Side-chain changes in a minibinder against the UPF0262 protein GbCGDNIH1_1393

The starting design was a helical minibinder of 73 residues, modelled with its second and third helices lying against the UPF0262 protein GbCGDNIH1_1393. All structures here were computed, and every effect on binding came from a model's assessment of the predicted interface, with nothing measured.

Target sequence: MSAKQDDTQPIQAASKRLLKVILEGEALTRLSPLQEMDRAQAVADLEAENVFSLERPLPGMTPVSEQGPYVLHLSIQEGRLIFDIRRQDDTFLTVLALALGPFRRLIKDYHLLVDSYVKAVQEAREARIQAIDMGRRGLHNEGAELMRHRLNGKISIDFETARRLFTLVCVLHQRI

Starting binder sequence: MDELIKEIEELIKKAAKIAKKKDPKDRKKMEKGLKFLKDKFEYAKELVKKYNTESVYSWLEVILKFLKELEKQ

Computed backbone of the complex, before any changes:
């Protein structure tokens, strides 16, 4: 849909999106202020506009174009990123698990940059705040590329949707 | 929704007045925090006009929470 996306809501566009994103995990009760803002903004941005659909029909199921929109329950369990994908009515549709390993360095960098940003703001170091902001943008873009790469062949997703999902992965994983 | 947006607008004005009464270093720190929250608020208001209000409502509540915390510093 690169150059020919409709502004209206054709059935495929309306069905090829996340309707709602639900995060699950103990880490959500211990977010720093910047992380809490990142979480809230990413969820709001995702639910406002996104591109997300299964790339293959499920066995014995209706065509992919008729399965969405989806409700996504996102969590990290036993070193895996879990996409619990459900129908609009929150009934089970499928589950996808990605190894968390490829994301761990980026997640670590996210938390280091959050800490550095808070410190730079507390010390009112304008040039450092600007440099950290640039680093954070680059990190989220890199996370988006990794997310799209890992989902290739499984979930069709645009860059901005991938970027917001990467942000959510970072807030779900407080440590290692 | 209109009441939450109005409450945030009033707190932004209040926080700006409080910041002007602080010593230069503390004022600069508070003004940077306030600018961050104001920018997020303006973006969230544009989102309310076009899209789903439930998650944007939740985001606005997070903004309000941090404005209240900023005011108390």

Most contacts fell on the target's helical stretch from P33 to A48. Binder residues F36, K40, W59, V62, I63 and F66 gathered around target M37, while binder L47 and Y51 lay further along, at target A48. Polar links joined binder K40, Y43, Y51, S55 and K65 to target Q41, D45, E49, E47 and E36, respectively. At a second patch, binder K29 rested on target Q122 and binder K32 formed a salt bridge with target E126.

Each variant was compared with the parent, meaning the best design up to that point. All changes were in the binder.

1. Y51H was predicted to strengthen binding. The tyrosine, in the loop between helices 2 and 3, had rested on target A48 and hydrogen bonded to target E49, whereas the smaller histidine made no persistent contact. The contacts therefore did not explain the gain, though they suggested that the bond to E49 was dispensable. H51 was carried forward.

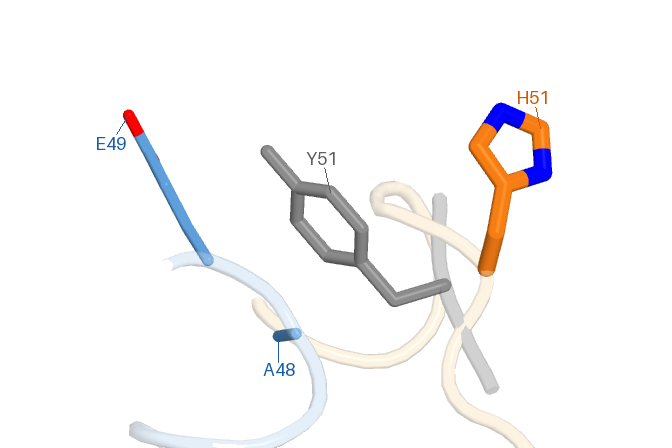
Y51H beside target A48 and E49, with the old side chain in gray, the new one in orange and target residues in blue. Each close-up shows one of several predicted models, with close polar atoms joined by dashes; the discussion ignores those that don't recur across predictions.

2. With V62F, the modelled interface deteriorated sharply. The valine on helix 3 had fitted against target E36, M37 and A40, and with phenylalanine the binder could no longer be placed reliably. A small side chain facing an alanine lets two helices approach closely, so the ring probably had too little room. V62 stayed.

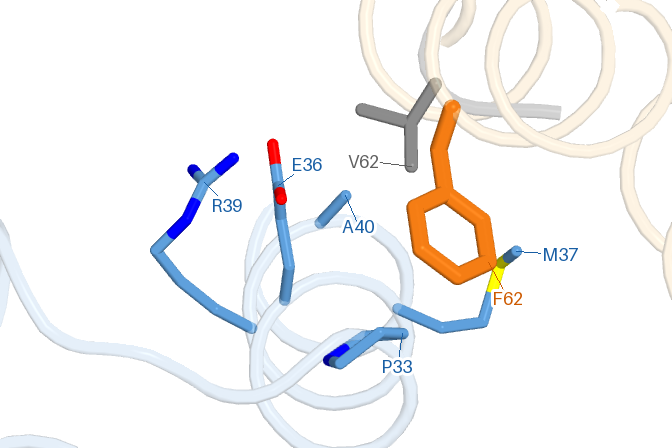
V62F laid onto the parent's pose, with target P33, E36, M37, R39 and A40.

3. K28P was predicted to be beneficial. Both lysine and proline only grazed target A124, but binder K32, a turn further along helix 2, now packed against that alanine. Proline restricts the backbone and is often tolerated near the start of a helix, so it may have shifted this end slightly. P28 joined H51 in the parent.

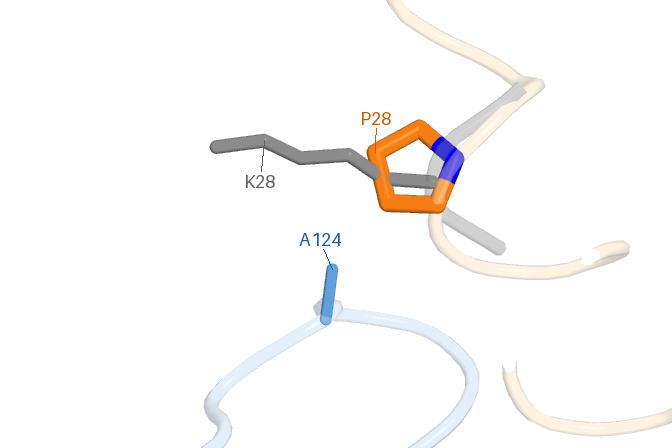
K28P next to target A124.

4. The predicted effect of L37K was strongly negative. This helix 2 leucine had only brushed target M37, yet the lysine variant had no dependable binding pose. The leucine may have mattered mainly for the binder's own packing, where a charge would be costly. The change was dropped.

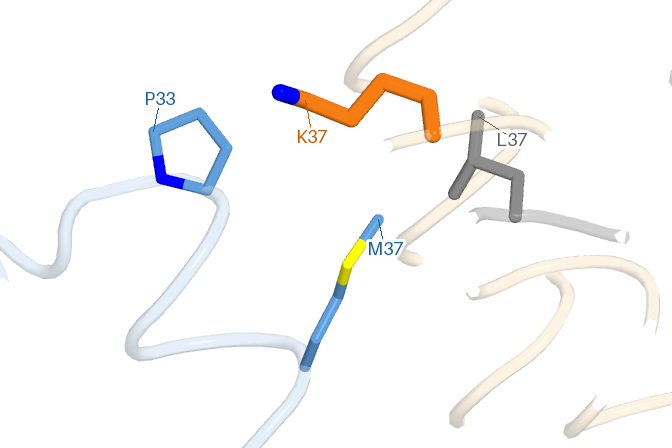
L37K with target P33 and M37.

5. Y43N was predicted to be neutral. The tyrosine on helix 2 had lain against target Q41 and D45 and hydrogen bonded to the latter, while the shorter asparagine just reached Q41. Those interactions apparently added little on balance, perhaps because water can satisfy such polar groups equally well. The parent kept Y43.

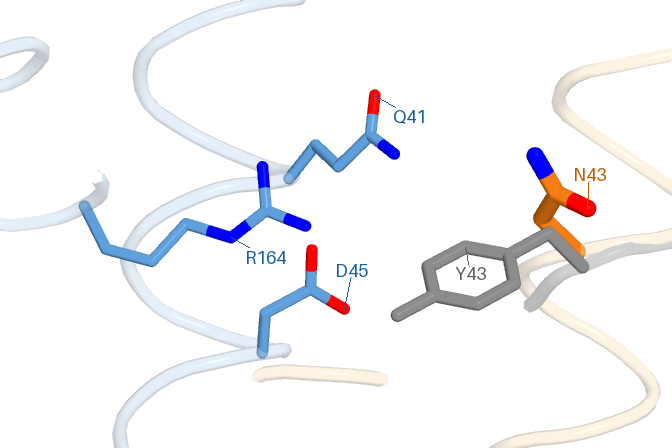
Y43N among target Q41, D45 and R164.

6. W59T was predicted to weaken binding severely. From helix 3, the tryptophan had covered target M37, A40, Q41 and A44, and with threonine the model found no convincing arrangement of the complex. Alanines leave a shallow hollow on a helix surface that a broad ring can fill, and threonine was probably far too small for it. The variant was discarded.

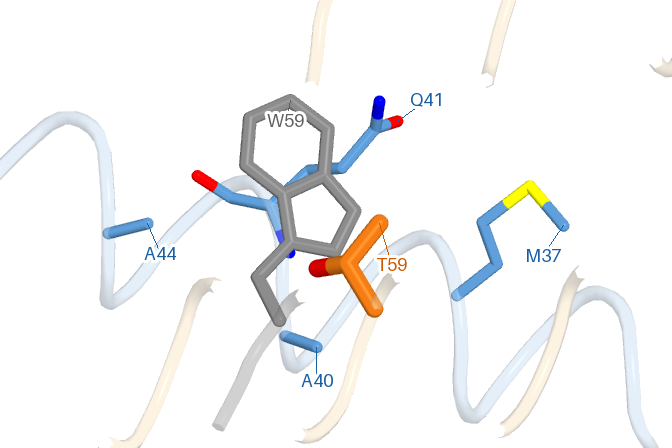
W59T facing target M37, A40, Q41 and A44.

7. L37Q+L47V was predicted to bind much worse. In the parent, binder L37 had scarcely met target M37, and binder L47 had packed against target A44, D45 and A48. The variant's position on the target was uncertain. Glutamine added polarity, and valine is both shorter than leucine and less suited to a helix, so either could have been responsible. Neither was kept.

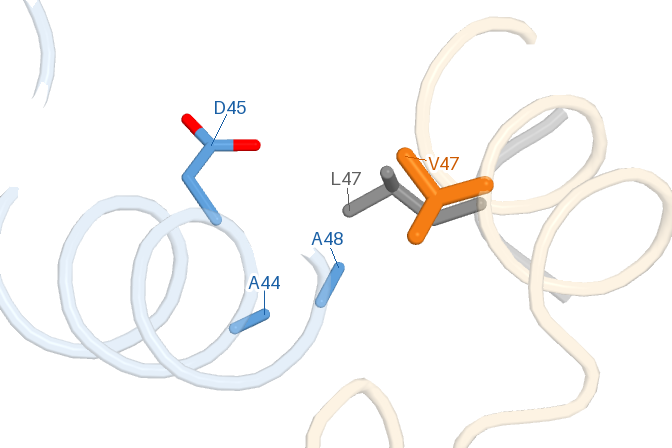
The L47V change of this pair laid onto the parent's pose, with target A44, D45 and A48.

8. L47S was predicted to be deleterious. Serine gave up the leucine's packing on target A44 and A48 and only skimmed target D45, and binder W59 also lost its contact with target M37. A small polar group would cover the alanines poorly, and its absence from that surface may have loosened the neighbouring packing. L47 remained.

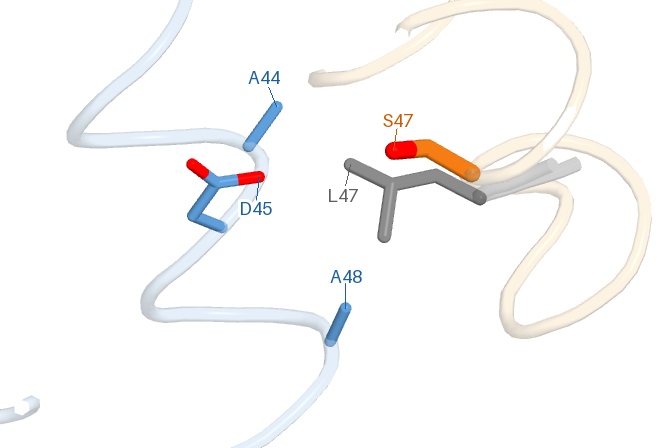
L47S opposite target A44, D45 and A48.

9. For K40R, the modelled interface deteriorated. The lysine on helix 2 had leaned on target M37 and hydrogen bonded to target Q41. Arginine kept the methionine contact but lost the hydrogen bond and came close to target R136. That loss and repulsion between the positive charges were both plausible causes, even for so conservative a swap. K40 was retained.

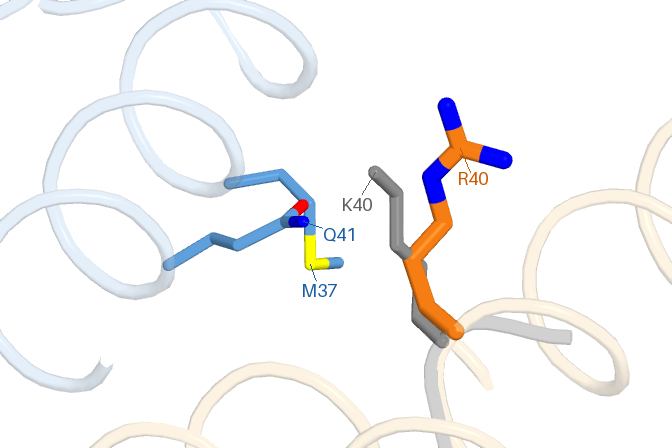
K40R with target M37 and Q41.

10. K32L was predicted to bind better. The lysine had packed against target A124, E126 and I129 and formed a salt bridge with E126. Leucine touched A124 and E126 only, with no charge pairing. Exposed salt bridges often contribute little, and a compact nonpolar group may have suited the alanine and the carbon chain of the glutamate better. The parent now carried P28, L32 and H51.

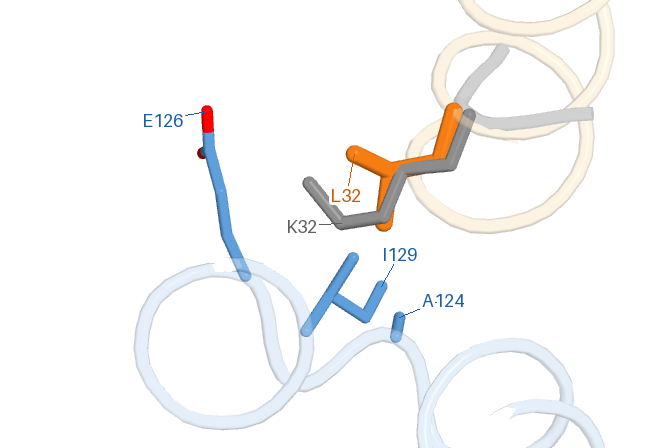
K32L beside target A124, E126 and I129.

11. H51L was predicted to weaken binding greatly. By this stage the histidine packed against target A48, and leucine did the same, so the contacts did not account for the drop. Both histidine and the original tyrosine offer a flat ring and can hydrogen bond, which this loop may have needed. H51 stayed.

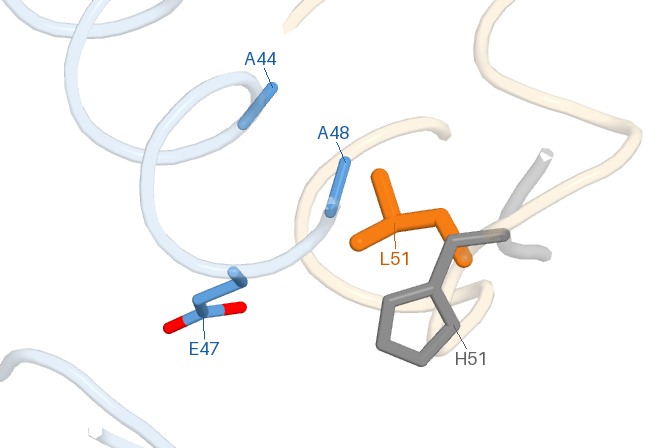
H51L near target A44, E47 and A48.

12. F66L left predicted binding about the same. The phenylalanine on helix 3 had spanned target P33, E36 and M37, while leucine retained only P33. A smaller hydrophobic residue seemed sufficient at this end of the interface, possibly because other binder residues already surrounded the methionine. The parent kept F66.

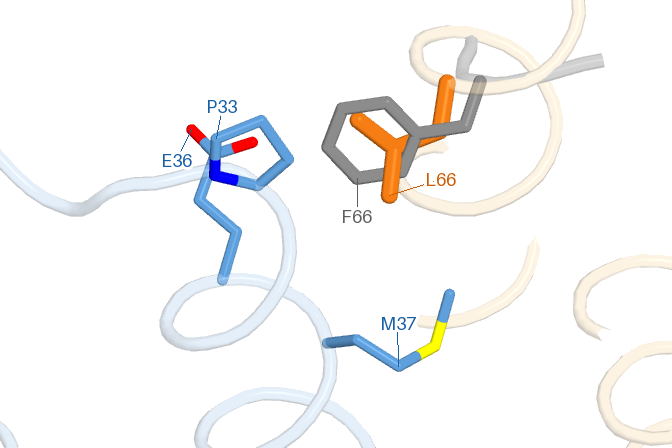
F66L against target P33, E36 and M37.

13. The predicted effect of S55F was heavily negative. Early in helix 3, the serine had nestled against target V43 and A44 and hydrogen bonded to target E47. With phenylalanine, no trustworthy pose emerged. The ring removed the hydroxyl and probably also crowded a spot where the helices ran close together. The change was rejected.

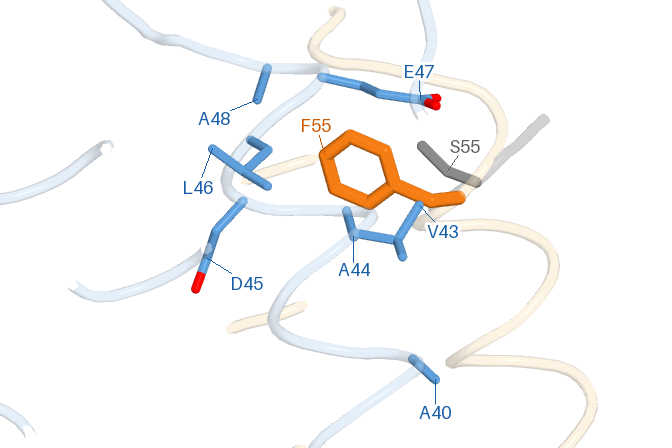
S55F laid onto the parent's pose, with target A40 and V43 through A48.

14. F36I was predicted to be roughly neutral. The phenylalanine on helix 2 had packed against target L34, M37 and Y117, whereas isoleucine made only glancing contact with target Y117, V121 and I129. Meanwhile, binder K35 gained a salt bridge with target E126, which may have offset the lost packing. F36 was left in place.

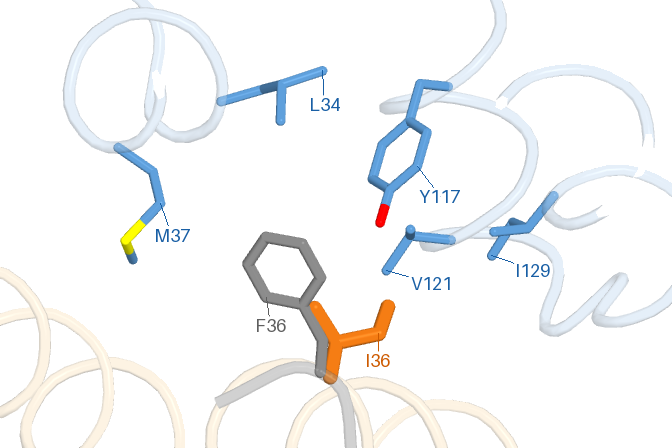
F36I among target L34, M37, Y117, V121 and I129.

15. L47F+K50M was predicted to be highly deleterious. Phenylalanine kept the leucine's contacts with target A44 and A48 and added target D45, while methionine lost the lysine's salt bridge to target E49 and found no lasting partner. Binder Y43 also lost its packing on target D45, as did binder W59 on target M37. The larger ring may have displaced its neighbours, or the charge pair may have mattered, but the two effects could not be separated. Neither change was adopted.

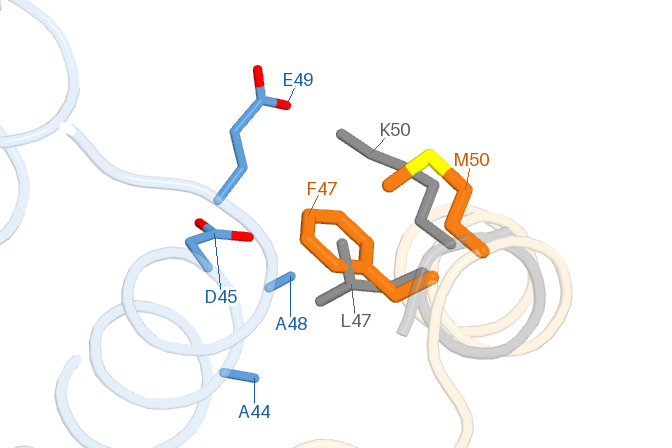
L47F+K50M with target A44, D45, A48 and E49.

16. With P28K+W59F, the modelled interface improved. The restored lysine packed against target A124, which proline had only grazed. Phenylalanine covered target M37, A40, Q41 and A44 just as tryptophan had, although binder L47 lost contact with target A48. Neither change was tried alone on this parent, so neither could take the credit. The result did suggest that a smaller aromatic ring sufficed at position 59 and that the earlier gain from proline depended on context. Both changes were kept.

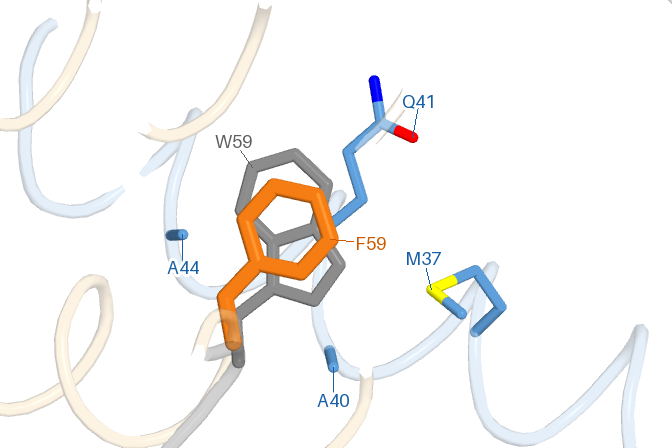
The W59F change of this pair, over target M37, A40, Q41 and A44.

That variant was the best overall, with a confidently modelled interface and far better predicted binding than the start. Since position 28 had returned to lysine, the net changes were K32L+Y51H+W59F. In this model, binder H51 both packed against target A48 and hydrogen bonded to its backbone.

Final binder sequence: MDELIKEIEELIKKAAKIAKKKDPKDRKKMELGLKFLKDKFEYAKELVKKHNTESVYSFLEVILKFLKELEKQ

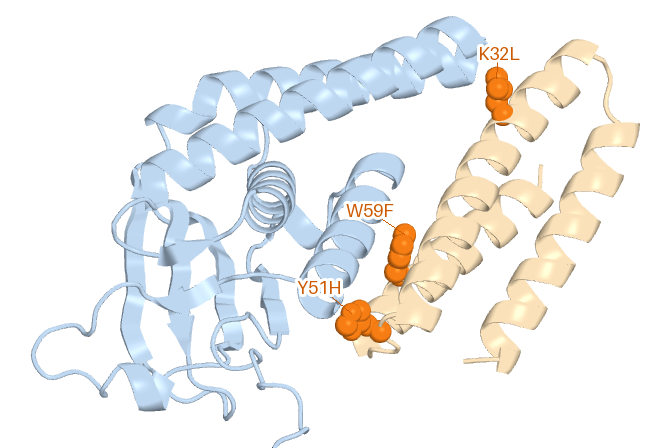
The whole final complex, with the target in pale blue, the binder in pale orange and the side chains that differ from the start as orange spheres.

For this target, the predictions favor a close, largely nonpolar fit along the helix face bearing M37, A40, A44 and A48. On the binder, that means an aromatic ring at 59, small residues beside it (serine at 55 and valine at 62), and leucine at 47. They also favor lysine at 40 to reach target Q41, histidine in the loop at 51, and leucine at 32 against target A124 and E126. Binder positions 36, 43 and 66 appear more forgiving, as each accepted a smaller residue. The changes to avoid are bulky rings at 55 or 62, small polar residues at 47 or 59, arginine at 40 near target R136, leucine at 51, and lysine in place of the leucine at 37, however slight its contact with the target looks.